Editing a nanobody against the putative regulatory protein MalR

The target was the putative regulatory protein MalR from Bacteroidota.

Target sequence: MNPRKENSTNHINELYWKDRCGIAFTLATIGGRWKINILSYLLNEGKLRYSELRKRLVGISERMLIAKLKELEHDKLINRIVYQQVPPKVEYELTELGRSLEEILNLMDRWGEDNLPESML

Starting nanobody, numbered sequentially along the chain: EVQLLESGGGLVQPGGSLRLSCAASGRSSSLNIMGWFRQAPGKGREFVATINLARGTTYYGDSVKGRFTISRDNSKNTAYLQMNSLRAEDTAVYYCAANRLWSSNFSSEESYRYWGQGTQVTVSS

In silico complex, binder last:
Amino acid sequence: MNPRKENSTNHINELYWKDRCGIAFTLATIGGRWKINILSYLLNEGKLRYSELRKRLVGISERMLIAKLKELEHDKLINRIVYQQVPPKVEYELTELGRSLEEILNLMDRWGEDNLPESML
Amino acid sequence: EVQLLESGGGLVQPGGSLRLSCAASGRSSSLNIMGWFRQAPGKGREFVATINLARGTTYYGDSVKGRFTISRDNSKNTAYLQMNSLRAEDTAVYYCAANRLWSSNFSSEESYRYWGQGTQVTVSS
């Protein structure tokens, strides 16, 4: 449960970590509805602009994408690159830590592909 | 499911050229890596070349650098291997390979989930 202001996502995450294993830490860091997909697009395609990420993440609200990008940046998995030009340009890319997830993401995809229901083949 | 179909193999004289094609079908629009491996009689599979389908970046095995060029046509979900200056040691069955996600371990067979049936290339005088 995520109570109102006094139980922010950061506070709940800190409590979660005190008694959990590495799998739980990984889940809280890259899990959830959208983070895996963001990381996968950046792994495959390299640097992407905000608008390019939004286009790829069908159904995500602007508020949600901004929040997930901030969380990923806070966890040092992505860099936000601001270009001082006209018009302004912002891109995102994996950090070295973010790129270290490559094998994990590939294994997750392989398991998923191995277990797709017949109707999706 | 993704199916890969190789074509373009055959018999060629040393110094000659061949162009291999690999067409992907099925759930192929989400592939991000396609490449080629080869297997000569009595030997293991050897990495030949791969391409990142999103970025267009190409990688080659040492034995083929400068002679082979990998390319893509994303509108046809097809990768090509242009093989020039062919030598007897290039004789092998050439296999197309692909995966959904990019891997920095692209020269290793385990980075590729999907494989074609192979096409024979024979370089003989």

All structures were computer models of the binder with its target, and all outcomes were predicted from them rather than measured.

Candidate 1 changed the binder's serine 104 to aspartate and tyrosine 114 to phenylalanine, both in CDR3. The serine had hydrogen-bonded to target Glu102 through side chain and backbone, and the tyrosine to target Glu113. The candidate ranked lower than the starting design, which remained the reference. Asp104 kept the backbone bond but put a negative charge beside the glutamate, while Phe114, lacking a hydroxyl, made no steady contact. Either change could have contributed.

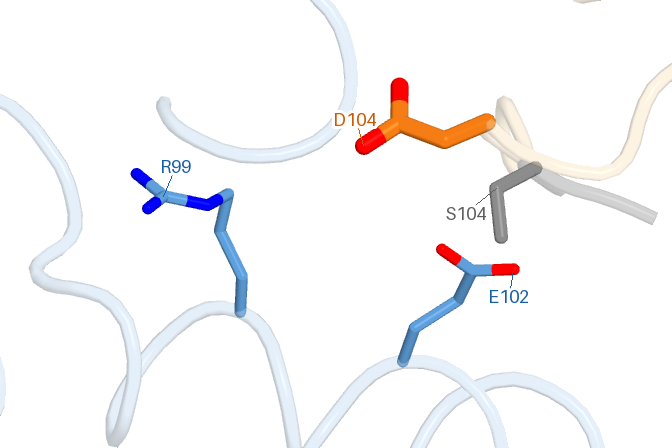
Serine 104 to aspartate near target Arg99 and Glu102, with the old side chain gray, the new one orange and target residues blue. Each close-up shows one of several predicted models, with close polar atoms joined by dashes; a bond that most other predictions lack is treated as absent in the text.

Candidate 2 changed arginine 27 to lysine in CDR1 and leucine 101 to asparagine in CDR3. The arginine had formed a salt bridge with target Glu113, and the leucine had rested against target Leu105, Asn106 and Asp109. Predicted affinity fell. Lys27 lost the bridge and only grazed target Met120. Asn101 hydrogen-bonded to target Asn44, Asn106 and Asp109, but these bonds apparently did not repay the lost bridge and nonpolar contact.

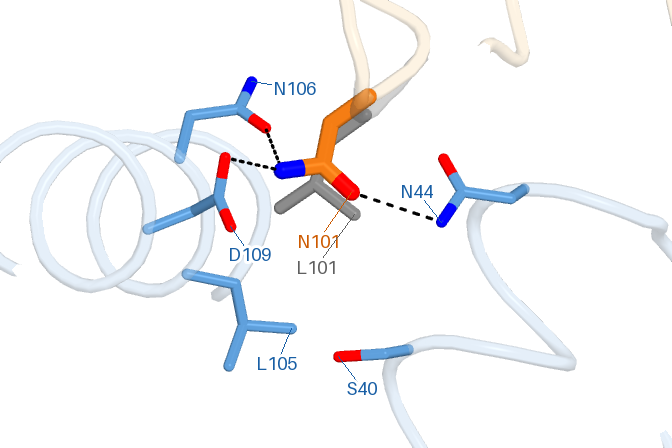
Leucine 101 to asparagine amid target Ser40, Asn44, Leu105, Asn106 and Asp109.

Candidate 3 changed arginine 100 to glutamate and serine 103 to tyrosine. In CDR3, the arginine had lain against target Asp109 and formed a salt bridge with target Glu113, while the serine had hydrogen-bonded to target Glu102. This design ranked far lower, and its position on the target could not be modeled reliably. Reversing a charge beside acidic residues was a plausible cause, though the bulky tyrosine may also have mattered.

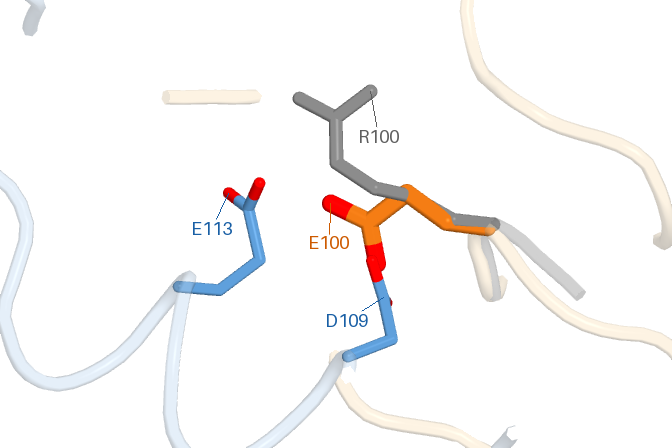
Arginine 100 to glutamate, overlaid on the reference pose beside target Asp109 and Glu113.

Candidate 4 changed tryptophan 102 to phenylalanine and serine 103 to proline. The tryptophan's backbone had hydrogen-bonded to target Asn44 and Asn106, and the serine to target Glu102. Predicted affinity was essentially unchanged, and the reference was kept. Phe102 retained the backbone bond to target Asn44 and leaned against that residue, while Pro103 hardly reached target Glu102. Gains elsewhere, such as binder Leu101 meeting target Leu43, may have offset the lost bonds.

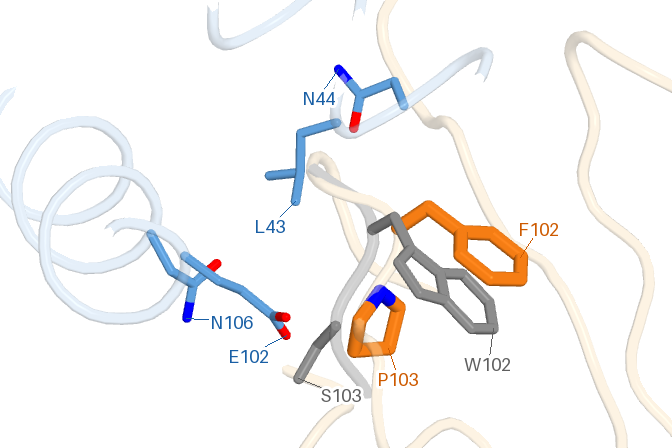
Tryptophan 102 to phenylalanine and serine 103 to proline, with target Leu43, Asn44, Glu102 and Asn106.

Candidate 5 changed arginine 27 to leucine, arginine 100 to lysine, serine 103 to alanine and tyrosine 114 to asparagine. The serine had bonded to target Glu102, and the others to target Glu113. The result was far inferior by the score, with no dependable model of the complex. Altering the partners of target Glu113 all at once probably cost more than the lysine's retained charge could cover.

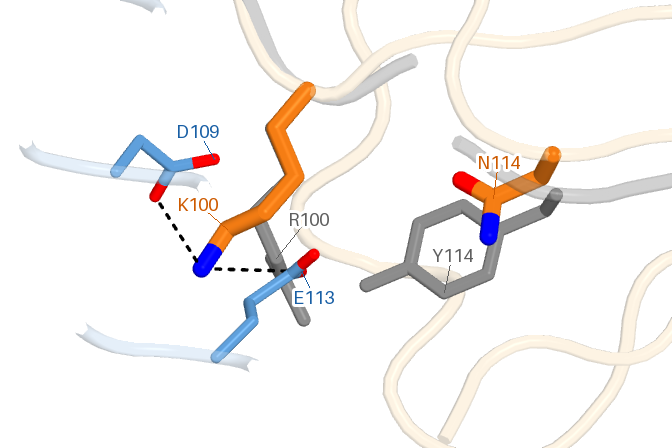
Arginine 100 to lysine and tyrosine 114 to asparagine near target Asp109 and Glu113.

Candidate 6 changed serine 104 to proline and serine 111 to asparagine. Ser104 had hydrogen-bonded to target Glu102, whereas Ser111 had only brushed target Arg110. The design was predicted to bind much more weakly, and its placement was uncertain. Proline has neither a hydroxyl nor a backbone NH to donate, which made it the likelier cause.

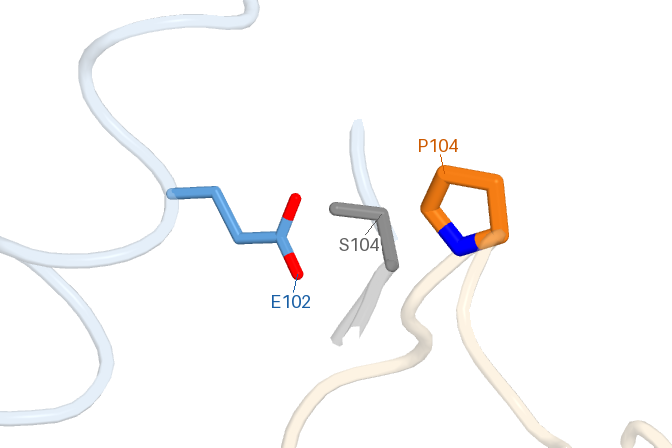
Serine 104 to proline beside target Glu102.

Candidate 7 changed leucine 101 to histidine, serine 103 to tyrosine, glutamate 110 to aspartate and arginine 113 to aspartate. The leucine had contacted target Leu105 and its neighbors, the serine target Glu102, and the glutamate's backbone target Arg110. The arginine had formed a salt bridge with target Asp114. Predicted affinity fell sharply, and no trustworthy arrangement emerged. Possible causes included a polar ring in the leucine's place and a new negative charge near target Glu113 and Asp114.

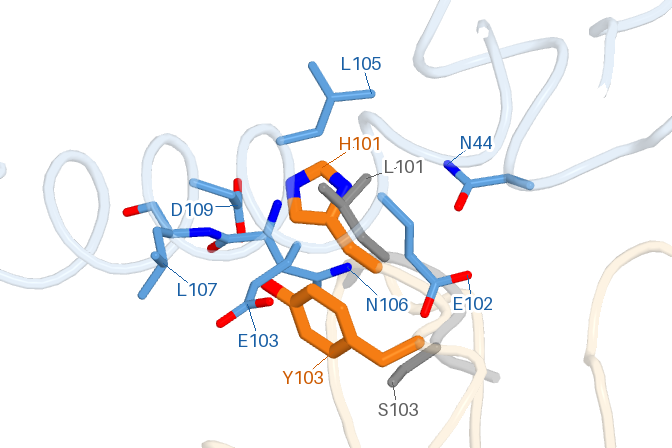
Leucine 101 to histidine and serine 103 to tyrosine, overlaid on the reference pose near target Asn44, Glu102, Leu105, Asn106 and Asp109.

Candidate 8 changed alanine 54 to glycine in CDR2 and tryptophan 102 to phenylalanine. The alanine had touched target Glu45, and the tryptophan's backbone had bonded to target Asn44 and Asn106. It ranked lower. Gly54, without a methyl group, scarcely met the glutamate, and Phe102 kept only the bond to target Asn44. Since phenylalanine had been tolerated in candidate 4, glycine was suspect, although the proline there could have masked a cost.

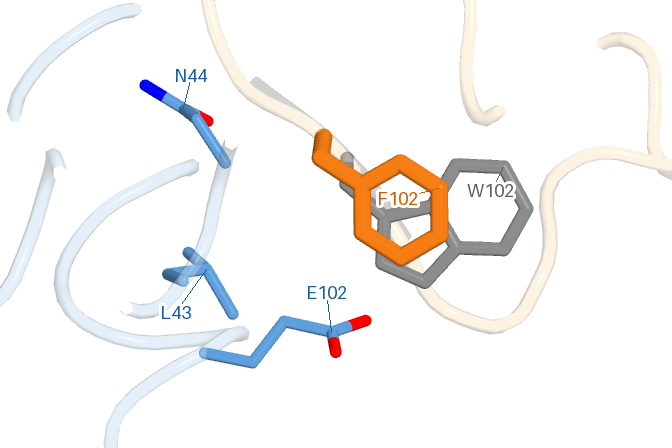
Tryptophan 102 to phenylalanine near target Leu43, Asn44 and Glu102.

Candidate 9 changed arginine 27 to glutamine, leucine 101 to isoleucine, serine 104 to arginine and tyrosine 114 to tryptophan. Arg27 and Tyr114 had bonded to target Glu113, Ser104 to target Glu102, and Leu101 had nestled against target Leu105. The design proved far inferior by the score and could not be placed with confidence. Losing the Arg27 charge or the small Ser104 donor might have explained this, but no edit could be singled out.

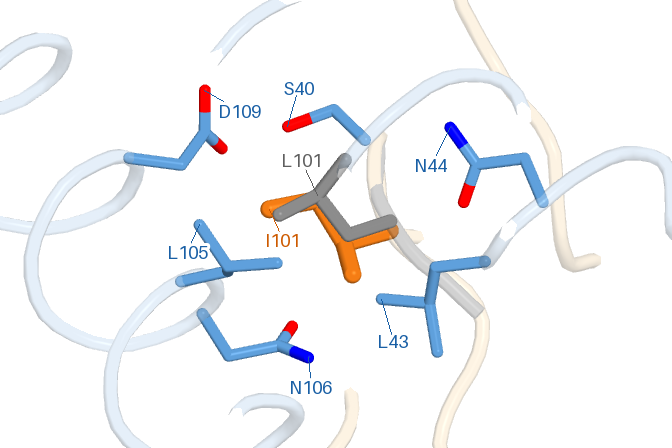
Leucine 101 to isoleucine, overlaid on the reference pose among target Leu43, Asn44, Leu105, Asn106 and Asp109.

Candidate 10 changed asparagine 32 to leucine in CDR1 and leucine 101 to lysine. The asparagine had rested on target Asn44, and the leucine on target Leu105, Asn106 and Asp109. Much weaker binding was predicted, without a reliable geometry. Lysine might have paired with the aspartate, but partly burying its charge beside a leucine would probably have been costly. The effect of binder Leu32 was unresolved.

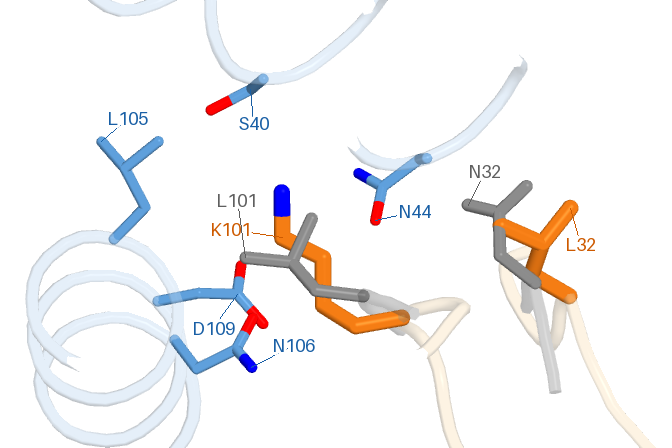
Leucine 101 to lysine and asparagine 32 to leucine, with target Ser40, Asn44, Leu105, Asn106 and Asp109.

Candidate 11 changed arginine 27 to tyrosine and tryptophan 102 to alanine. The arginine had paired with target Glu113, and the tryptophan's backbone with target Asn44 and Asn106. It ranked far lower, with its binding mode unclear. Tyrosine could not form the salt bridge. Alanine could in principle make the backbone bonds, but a large ring may have helped hold the loop in shape.

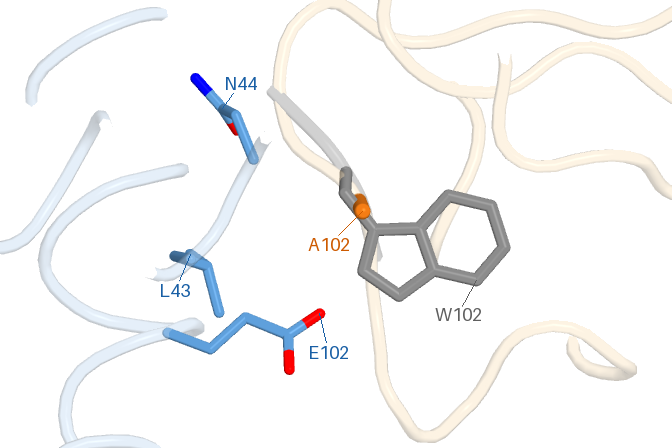
Tryptophan 102 to alanine near target Leu43, Asn44 and Glu102.

Candidate 12 changed arginine 100 to tyrosine and leucine 101 to tyrosine. Together these residues had covered target Leu105, Asn106, Asp109 and Glu113. Predicted affinity dropped steeply, and the modeled complex was unreliable. The likely reasons were loss of the positive charge at binder position 100 and a poor fit for a ring at 101.

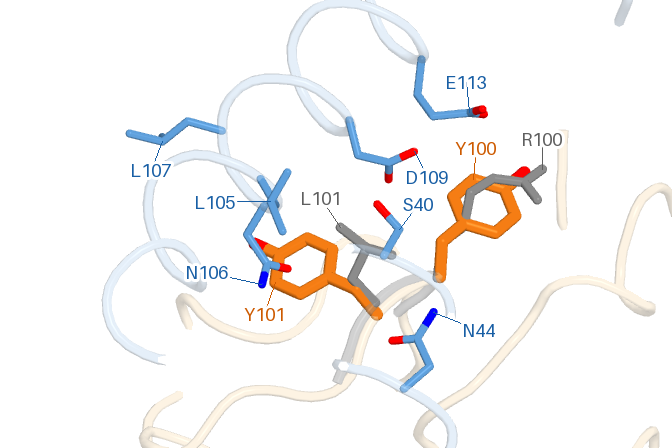
Leucine 101 to tyrosine and arginine 100 to tyrosine, overlaid on the reference pose near target Asn44, Leu105, Asn106, Asp109 and Glu113.

Candidate 13 changed asparagine 32 to leucine, serine 103 to tyrosine, serine 104 to arginine and glutamate 110 to tryptophan. The asparagine had touched target Asn44, the serines had bonded to target Glu102, and the glutamate's backbone to target Arg110. This combination ranked far lower and gave no credible placement. Large side chains replacing both serines may have crowded target Glu102, despite arginine's complementary charge.

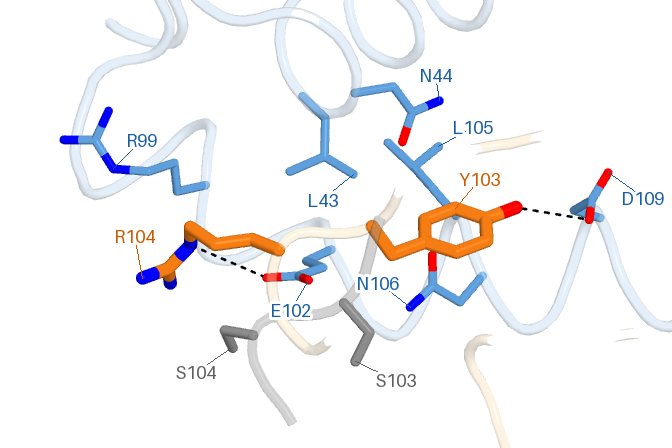
Serine 103 to tyrosine and serine 104 to arginine near target Arg99, Glu102, Leu105 and Asn106.

Candidate 14 changed asparagine 105 to tyrosine and arginine 113 to tyrosine in CDR3. The asparagine had grazed target Glu102. The arginine had touched target Glu113 and formed a salt bridge with target Asp114, but sat near the like charge of target Arg110. Predicted affinity rose, and this design became the reference. Tyr113 lay across all those residues and hydrogen-bonded to the aspartate, while Tyr105 only skimmed target Glu102 and Glu103. Relief of charge repulsion probably helped, though the edits were not separated.

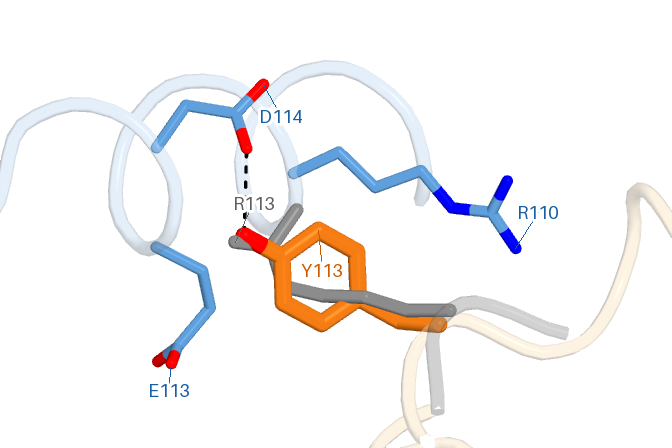
Arginine 113 to tyrosine with target Arg110, Glu113 and Asp114.

Candidate 15 changed serine 29 to phenylalanine, arginine 55 to valine, serine 103 to leucine and tyrosine 113 to histidine. Ser29, in CDR1, had made no steady contact. Arg55, in CDR2, had touched target Glu45 and bonded to the backbone of target Leu43. Ser103 by now hardly reached target Glu102, and Tyr113 had spanned target Arg110, Glu113 and Asp114. The design ranked higher and replaced the reference. Leu103 settled against target Glu102 and Asn106, and binder Leu101 gained contact with target Leu43. Val55 retained only target Glu45, His113 only target Arg110, and Phe29 had no steady partner. A closer nonpolar fit may have outweighed the lost hydrogen bonds.

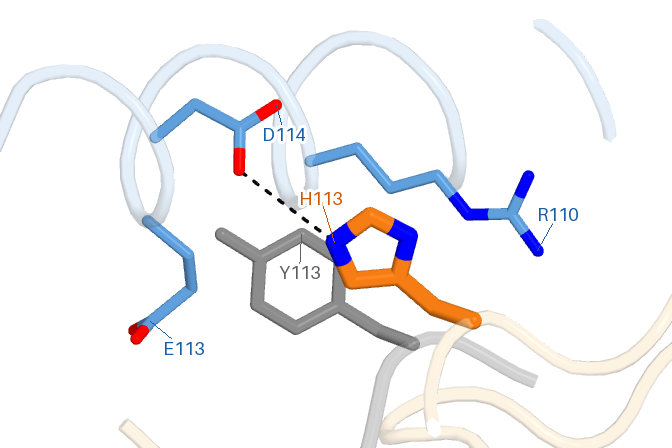
Tyrosine 113 to histidine with target Arg110, Glu113 and Asp114.

Candidate 16 changed tyrosine 105 to asparagine and tyrosine 112 to phenylalanine. In the new reference, Tyr105 had lain against target Glu103 and hydrogen-bonded to it, while Tyr112 had brushed target Arg110. The variant was inferior by the score and was set aside. Asn105 only grazed target Glu102, Phe112 remained marginal, and binder Asn99 lost a hydrogen bond to target Arg110. The shorter asparagine probably could not reach target Glu103.

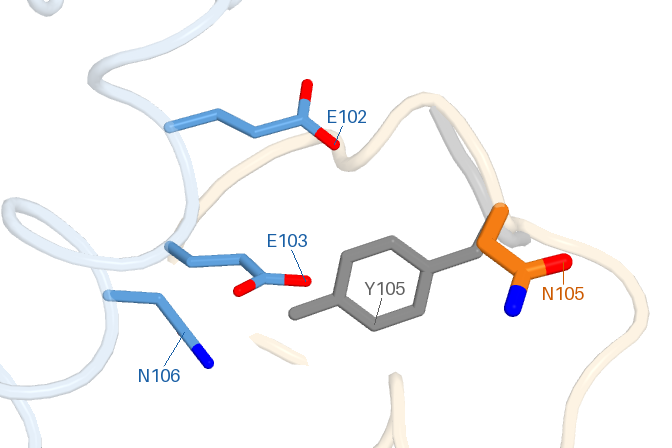
Tyrosine 105 to asparagine near target Glu102, Glu103 and Asn106.

Candidate 17 changed arginine 100 to alanine and tyrosine 105 to threonine. The arginine had contacted target Asp109 and formed a salt bridge with target Glu113, and the tyrosine had bonded to target Glu103. The design was predicted to bind far more weakly, and its pose was doubtful. Both replacements were presumably too short to reach these acidic partners, and alanine also lacked the charge.

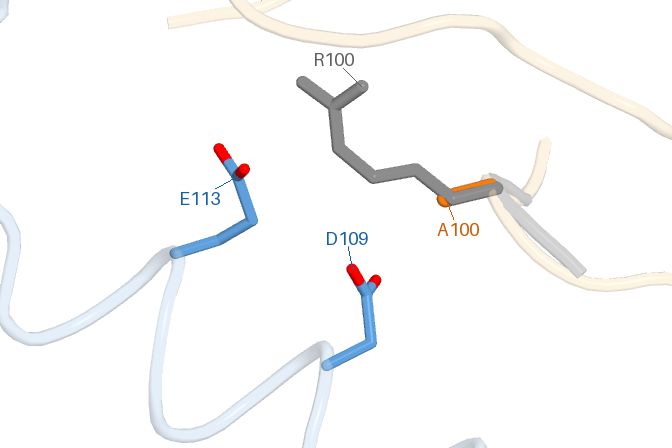
Arginine 100 to alanine, overlaid on the reference pose beside target Asp109 and Glu113.

Candidate 18 changed isoleucine 33 to alanine in CDR1 and tyrosine 114 to tryptophan. The isoleucine had made no steady target contact, and the tyrosine now only brushed target Glu113. It was predicted to bind more tightly and became the reference. Trp114 rested against the glutamate, so its broader ring may have helped, although contacts did not reveal any role for Ala33. The same tryptophan had appeared in candidate 9, suggesting that the accompanying edits or the earlier background had caused that drop.

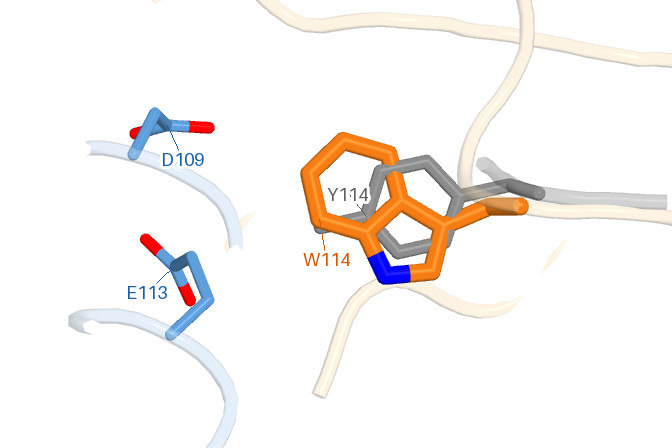
Tyrosine 114 to tryptophan near target Asp109 and Glu113.

Candidate 18 was the best design overall, carrying the edits of candidates 14, 15 and 18. It ranked far higher than the start, and its interface was modeled with confidence.

Final sequence: EVQLLESGGGLVQPGGSLRLSCAASGRSFSLNAMGWFRQAPGKGREFVATINLAVGTTYYGDSVKGRFTISRDNSKNTAYLQMNSLRAEDTAVYYCAANRLWLSYFSSEESYHWWGQGTQVTVSS

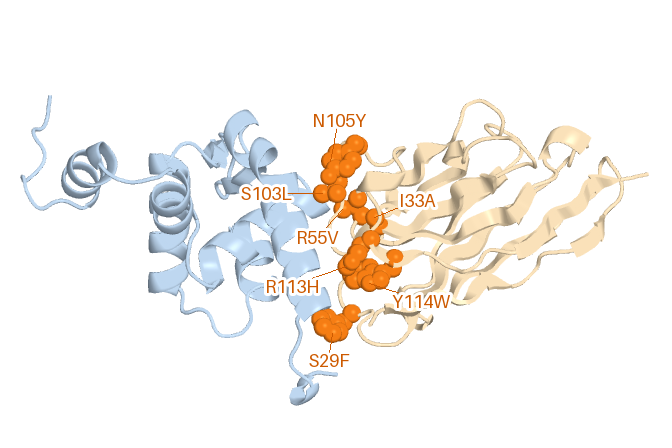
The final complex, with the target pale blue, the binder pale orange and side chains differing from the start as orange spheres.

The predictions favored a binder that met this largely acidic, helical surface mainly through CDR3. Arginines at binder positions 27 and 100 formed salt bridges with target Glu113, and Arg100 also with target Asp109. Leucine suited position 101, against target Leu43, Leu105 and Asn106, and a small donor, serine, suited position 104 at target Glu102. Every candidate replacing one of these binder residues ranked lower, though always alongside other edits.

Around that core, the favored binder had an aromatic residue at 102 with its backbone bonded to target Asn44, leucine at 103, tyrosine at 105 reaching target Glu103, tyrosine or histidine at 113 against target Arg110, and tryptophan at 114 against target Glu113. Its Asn32, Asn52, Ala54 and Val55 held target Asn44 and Glu45, while its Asn99 and the backbone of its Glu110 bonded to target Asn106 and Arg110, respectively. The predictions argued against negative charges facing the target's acids, a positive charge beside target Arg110, polar or aromatic replacements at binder position 101, tyrosine at 103, and proline or a long side chain at 104.